# Editing a minibinder against a bacterial FHA domain

The target is a bacterial FHA domain-containing protein.

Target sequence: MVKLVLSFQGVLVREYALDRPVLTIGRHQENDIVIDHMGVSGTHARVAVDGQSVILTDLRSTNGTYVNGHRVTEAELRPNDWISIGKHILTFKAGAR

Starting binder sequence: PSEKYVWSVLQDLLEKMQKAQEDYPEAAAFPRDFRQILIELEEGGDLEEVLKKIKKLRARFEKAMAKAKKKKAKKGNNQ

Structure prediction before any mutation:
């Protein structure tokens, strides 16, 4: 089982199991992963699970989506990757790893 | 230092490094070193040593950004 661990300044906010083919990330409450903070677009990014691959896509966000400190449009996630959206961090964790 | 404080310092640096990439591509040079500090903190590394590494990386980053800001400011003043 793979998950995204949402944190803010080192404090765990919530863990999200990636048990659906697509999860959206953003400030709006309709997102699967809601980050209700300034600097996060209403629909900011999405994560797609395709077999063993987990693909993060920035959805033309205002402030960008960053993986391991690098701004990305699309990236395949690897275990322990850090995803920065606004002031929040999502850490990708793989249960088997 | 407390783990909470060390995390806050680390995340503050990350935010600065990421925002700087909007205007200064030189900021993209630092993520590997940042990741190594992050992993060390996650693995329960000594908090004093981790904090020292964060401060050292911050100093390198701030020096690079000061240089990059001077360079950008001079672009409009070509002869």
């Amino acid at each position: 089982m793979v998950k995204l661990v949402l944190s803010f300044q080192g404090v765990l906010v919530r863990e999200y199991a990636l048990d659906r083919p697509v999860l959206t990330i953003g400030r709006h409450q309709e997102n699967d992963i809601v980050i209700d903070h300034m600097g996060v677009s209403g629909t900011h990014a999405r994560v797609a699970v395709d077999g063993q691959s987990v693909i993060l896509t920035d959805l033309r966000s205002t402030n960008g989506t960053y993986v391991n400190g690098h701004r990305v449009t699309e990236a395949e996630l690897r275990p322990n990757d850090w995803i920065s959206i606004g002031k929040h961090i999502l850490t990708f964790k793989a249960g088997a790893r | 230092p407390s783990e909470k404080y060390v995390w806050s310092v680390l995340q503050d640096l990350l935010e600065k490094m990421q925002k700087a990439q909007e205007d200064y591509p030189e900021a993209a040079a630092f993520p590997r070193d940042f990741r190594q500090i992050l992993i060390e903190l996650e693995e329960g590394g000594d908090l004093e040593e981790v904090l020292k590494k964060i401060k050292k990386l911050r100093a390198r980053f701030e020096k690079a950004m000061a240089k990059a800001k001077k360079k950008k400011a001079k672009k409009g003043n070509n002869q």

All structures and binding outcomes here are computed predictions, with no experiment behind them.

## Design 1: E15F and R35S

The binder's Glu15, on helix 1, forms a salt bridge with target Lys87, and its Arg35, on helix 2, forms another with target Asp81. Carrying E15F and R35S, the design is predicted to be a stronger binder than the start. It becomes the template, the best design so far and the basis for further edits.

Phe15 packs against Lys87, while Ser35 rests on target Trp82 and hydrogen-bonds to it. Close packing may be worth more here than charge pairing, though neither edit can be credited separately.

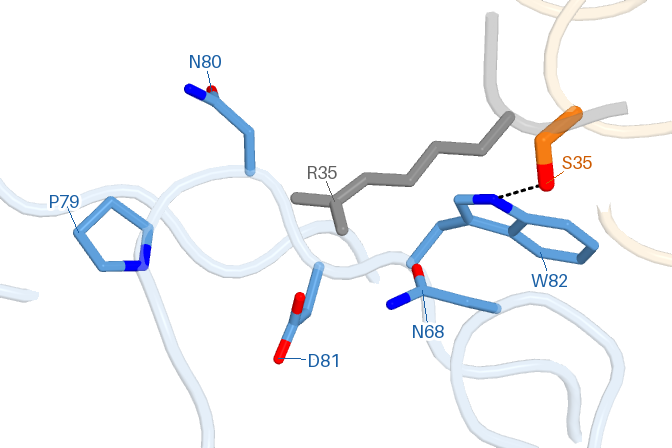
R35S near target Asp81 and Trp82, with the old side chain gray, the new one orange and target residues blue. Each close-up shows one of several predicted models, with close polar atoms joined by dashes; a bond that most other predictions lack is treated as absent in the text.

## Design 2: P31R

Pro31, on binder helix 2, lies against target Gly69 and His70. With P31R, predicted binding is greatly diminished, and the template stays. No reliable complex emerges, perhaps because arginine is too long to fit against this loop.

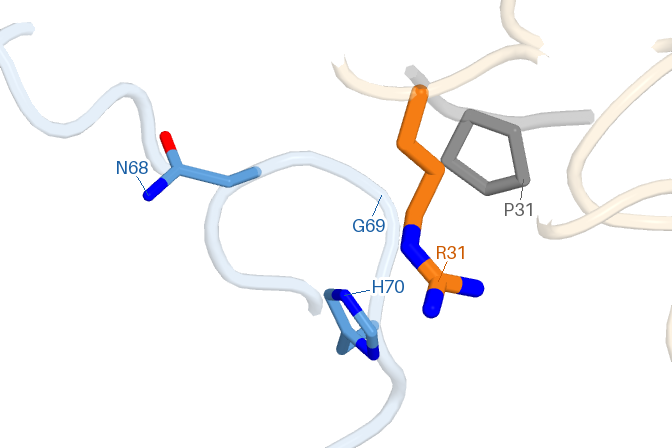
P31R beside target Asn68, Gly69 and His70.

## Design 3: Q21M

Binder Gln21 hydrogen-bonds to the backbone of target Gly69 and Arg71. The binder bearing Q21M is expected to engage the target far less tightly than the template does, so the edit is dropped. Its placement becomes uncertain, plausibly because methionine, though similar in length, lacks the amide for those bonds.

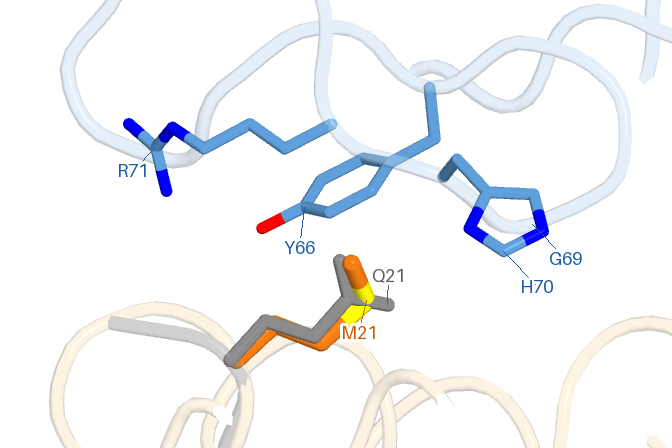
Q21M laid onto the earlier pose, near target Tyr66, Gly69 and Arg71.

## Design 4: F15S and K19Y

Binder Phe15 leans on target Lys87, and binder Lys19 hydrogen-bonds to target Asn63. In the modelled complex, the variant with F15S and K19Y binds less favorably than the template and is set aside.

Neither new residue holds a steady contact, and binder Gln11 loses its hydrogen bond to target Gln9. Any of these losses could contribute.

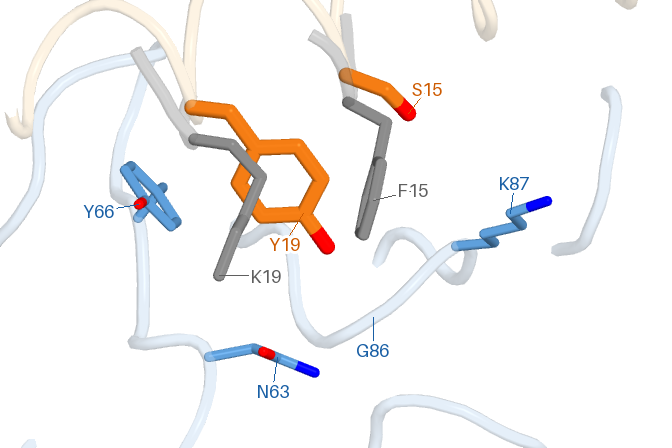
F15S and K19Y with target Asn63, Tyr66, Gly86 and Lys87.

## Design 5: Q18D and P31I

Binder Gln18 packs against target Tyr66, shares a backbone hydrogen bond with it, and also bonds to target Ser84. Binder Pro31 meets the target's Gly69–His70 loop. Following Q18D and P31I, the complex shows severely impaired predicted binding, and neither edit is kept.

There is no dependable pose to inspect. Aspartate may be too short to replace glutamine, or branched isoleucine may crowd the loop.

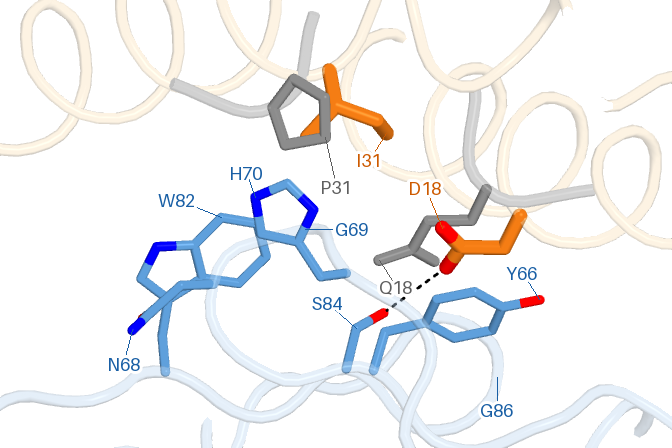
Q18D and P31I with target Tyr66, Gly69, His70 and Ser84.

## Design 6: F15S

This edit removes only the binder ring that lies against target Lys87. Carrying F15S, the design is predicted to be a much weaker binder than the template, which stands.

The binder finds no convincing position, suggesting that the ring's packing matters. Design 4 suffers less, so Tyr19 may partly compensate there, although its contacts do not show how.

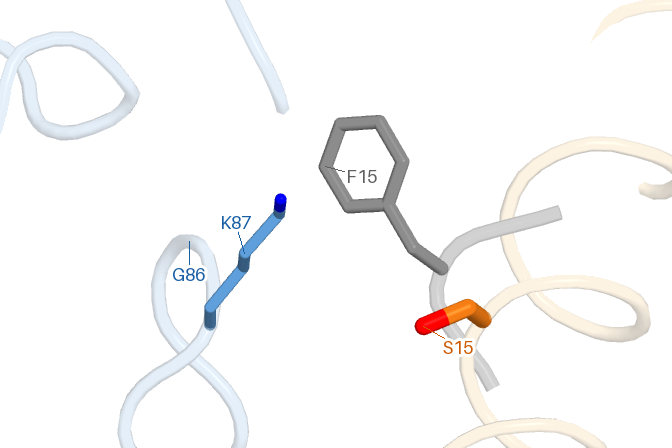
F15S beside target Gly86 and Lys87.

## Design 7: K19G and P31Q

In the template, Lys19 bonds to target Asn63 and Pro31 touches target Gly69 and His70. With K19G and P31Q, computed binding falls steeply, and both are discarded.

The docking is unresolved. Glycine gives up the lysine's bond and may loosen helix 1, while glutamine may be too large for the loop.

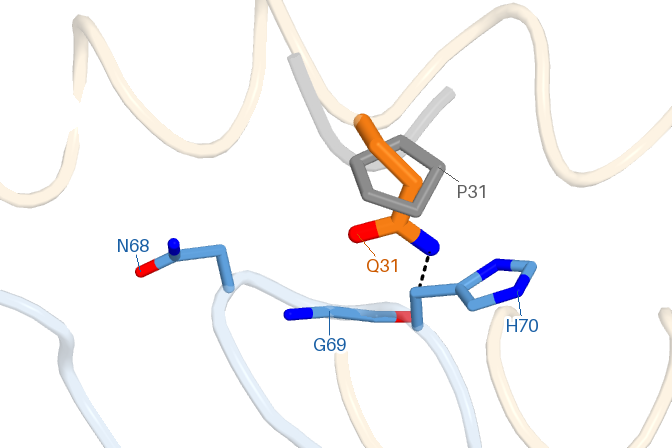
P31Q near target Asn68, Gly69 and His70.

## Design 8: P31N and S35R

These edits replace binder Pro31, against the same loop, and Ser35, against target Trp82. The binder bearing P31N and S35R is expected to engage the target about as tightly as the template, which is retained.

Asn31 touches target Gly69 and hydrogen-bonds to its backbone. Arg35 lies on Trp82 and bonds to the backbone of target Asn80. The new interactions seem to balance those given up.

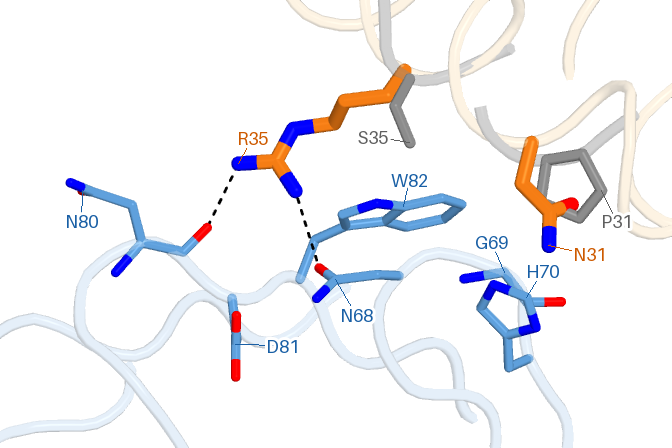
P31N and S35R with target Gly69, Asn80 and Trp82.

## Design 9: E22L

Glu22, on binder helix 1, forms a salt bridge with target Arg71. In the modelled complex, the E22L variant binds more favorably than the template and takes its place.

Leu22 packs against target Asn63 and Arg71. Binder Asp12 gains a salt bridge to target Lys87, and binder Phe15 and Gln21 now reach target Gly86 and Tyr66 respectively, although binder Ser35 eases off target Trp82. Leucine probably helps the whole helix seat more closely.

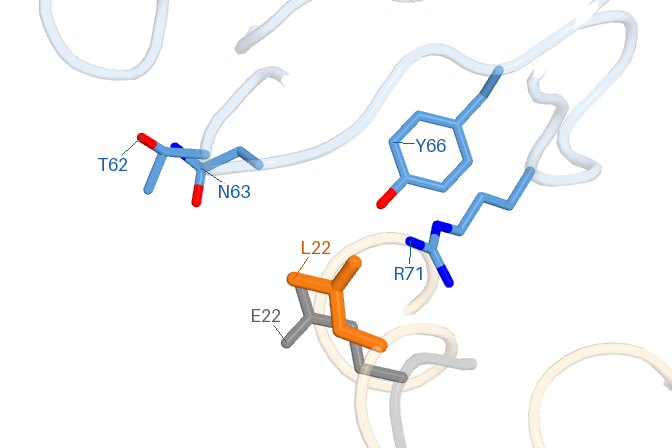
E22L among target Thr62, Asn63, Tyr66 and Arg71.

## Design 10: F15E and K75N

Binder Phe15 covers target Gly86 and Lys87, whereas Lys75, on helix 3, has no lasting target contact. Following F15E and K75N, predicted binding is badly impaired, and the template is unchanged.

Glu15 still touches Lys87 but leaves Gly86. The binder also loses the Asp12 salt bridge and the packing of Gln11 against target Phe8. Since Asn75 stays out of contact, losing the ring is the likelier cause, though it is not isolated here.

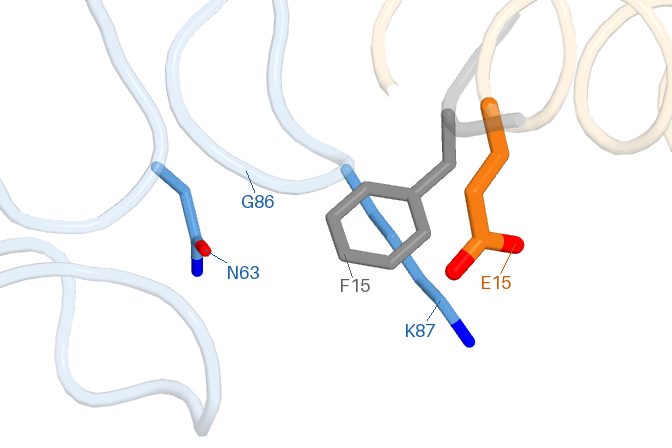
F15E with target Asn63, Gly86 and Lys87.

## Design 11: Q11G

Binder Gln11 packs against target Phe8, Gln9 and Lys87, hydrogen-bonding to Gln9 and the Lys87 backbone. Carrying Q11G, the design is predicted to be a stronger binder and becomes the template.

Gly11 merely grazes Lys87, but binder Gln18 gains a hydrogen bond to the backbone of target Gly86. Removing a side chain, even a well-connected one, may let the helix settle better.

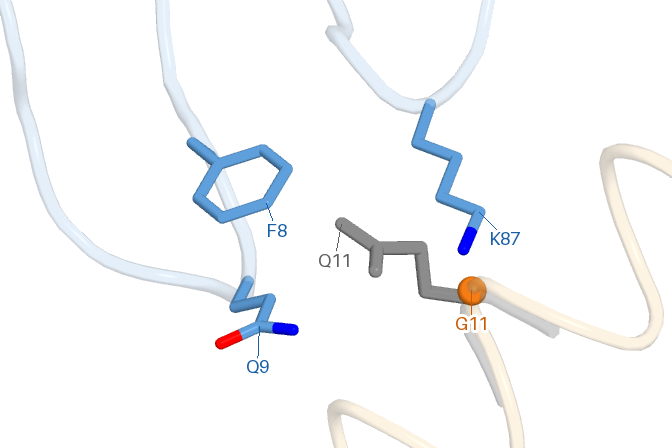
Q11G near target Phe8, Gln9 and Lys87.

## Design 12: Q18M and S35P

Binder Gln18 now links target Tyr66, Ser84 and Gly86, while binder Ser35 brushes target Asn68 and Trp82. With Q18M and S35P, modelled binding is sharply diminished, and neither goes forward.

No trustworthy arrangement results. Methionine cannot reproduce glutamine's side-chain hydrogen bonds, and proline may distort helix 2, so either could be responsible.

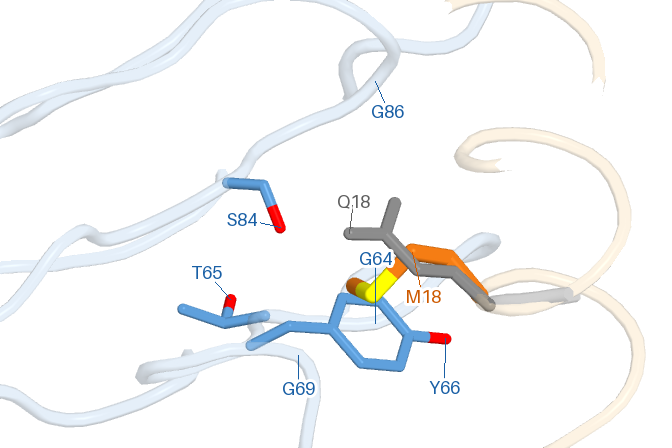
Q18M laid onto the earlier pose, near target Tyr66, Ser84 and Gly86.

## Design 13: M17F

Met17, on binder helix 1, makes no consistent contact with the target. The binder bearing M17F is expected to engage far less tightly than the template, so methionine stays.

Phe17 makes none either, and the contacts do not explain the drop. The rigid ring might disturb the binder's own packing.

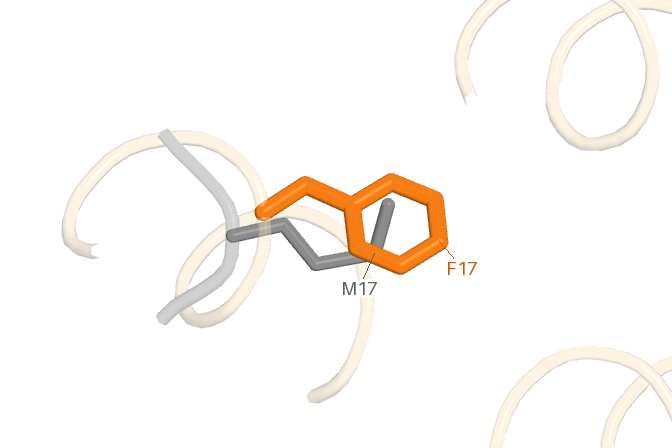
M17F, with no target residue close enough to draw.

## Design 14: L22Q

Binder Leu22 sits against target Asn63 and Arg71. In the computed complex, the L22Q variant binds far less favorably than the template and is dropped.

Gln22 only skims target Asn63, Tyr66 and Arg71, and binder Gln21 stops packing against Arg71. Taken with the earlier glutamate, this suggests a preference for a nonpolar side chain despite the polar neighbors.

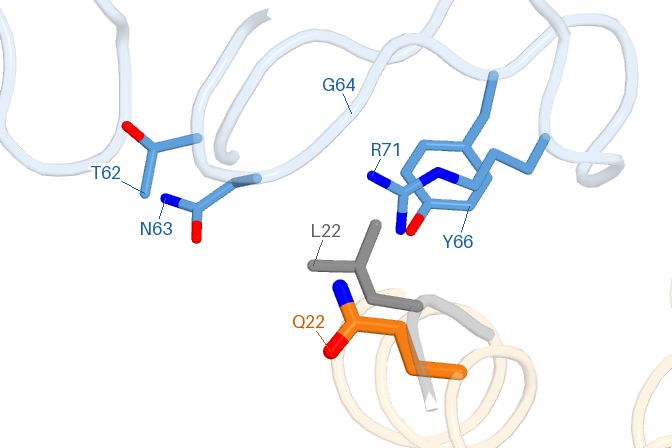
L22Q with target Asn63, Tyr66 and Arg71.

## Design 15: K19R and L22F

Binder Lys19 and Leu22 both rest on target Asn63, and the leucine also meets target Arg71. Following K19R and L22F, the complex shows impaired predicted binding, and the template holds.

Phe22 keeps leucine's partners and adds target Gly64, but Arg19 only brushes Asn63 and target Tyr66. Binder Gln18 loses its bond to target Gly86, and binder Gln21 its packing against Arg71. The extra bulk of either edit may shift the helix.

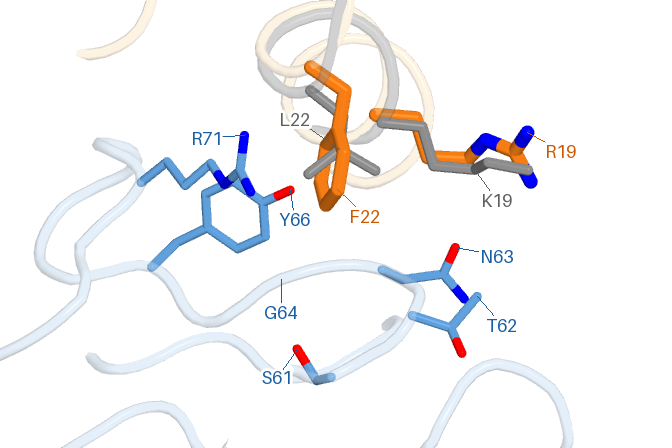
K19R and L22F near target Asn63, Gly64, Tyr66 and Arg71.

## Design 16: P31N

Binder Pro31, against target Gly69 and His70, now becomes asparagine with no accompanying edit. Carrying P31N, the design is predicted to be a far weaker binder than the template and is not kept.

It has no well-defined bound position. Arg35 may compensate for asparagine in design 8, but the template has also changed since then.

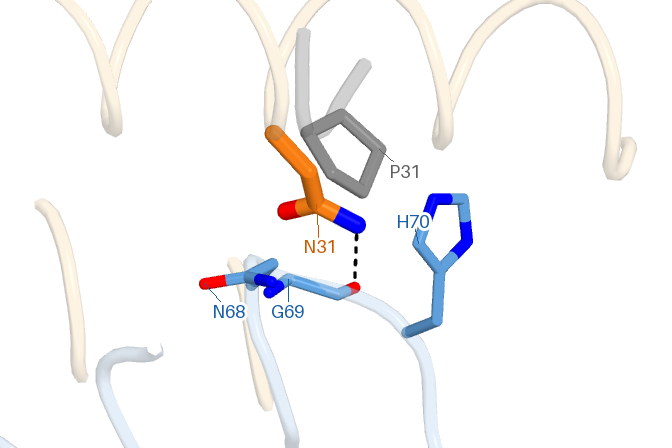
P31N beside target Asn68, Gly69 and His70.

## Design 17: P31A

Alanine replaces the same binder proline at the target's Gly69–His70 loop. With P31A, predicted binding is enhanced over the template, and the edit is kept.

Ala31 touches the same residues, so the contacts alone do not explain the gain. Alanine probably preserves the compact fit while suiting the helix better.

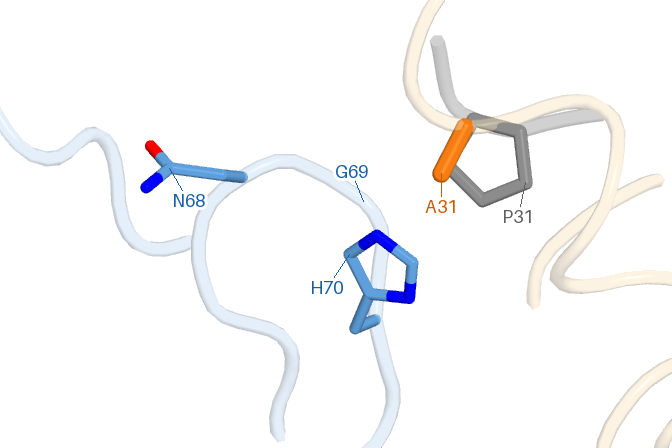
P31A beside target Asn68, Gly69 and His70.

## The final design and what the target wants

Design 17 is the best overall. It carries Q11G, E15F, E22L, P31A and R35S, has a confidently modelled interface, and is predicted to bind far better than the start.

Final binder sequence: PSEKYVWSVLGDLLFKMQKAQLDYPEAAAFARDFSQILIELEEGGDLEEVLKKIKKLRARFEKAMAKAKKKKAKKGNNQ

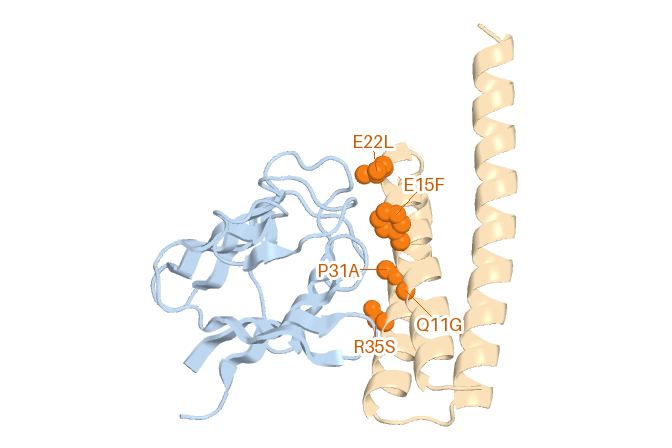
The final complex, with the target pale blue, the binder pale orange and side chains that differ from the start as orange spheres.

On binder helix 1, the predictions favor hydrogen-bonding glutamines flanked by nonpolar side chains. Gln18 bonds to target Tyr66, Ser84 and Gly86, and Gln21 to the target backbone at Gly69 and Arg71. On either side, Phe15 covers target Gly86 and Lys87, and Leu22 meets target Asn63 and Arg71. Glycine is preferred to glutamine at binder position 11, beside the salt bridge from Asp12 to target Lys87.

On helix 2, they favor small residues: alanine at 31 against the target loop, and serine at 35 bonding to target Asn68 and Trp82. Binder Leu14, Phe34 and Leu38 also pack around Trp82, and binder Trp7 lies on target Gln9 and Gly10, though no edit tests these.

The predictions argue against serine at binder position 15, phenylalanine at 17, methionine at 21, polar residues at 22 and long side chains at 31. Replacing Gln18 or putting proline at 35 also looks risky, although that evidence comes only from paired edits.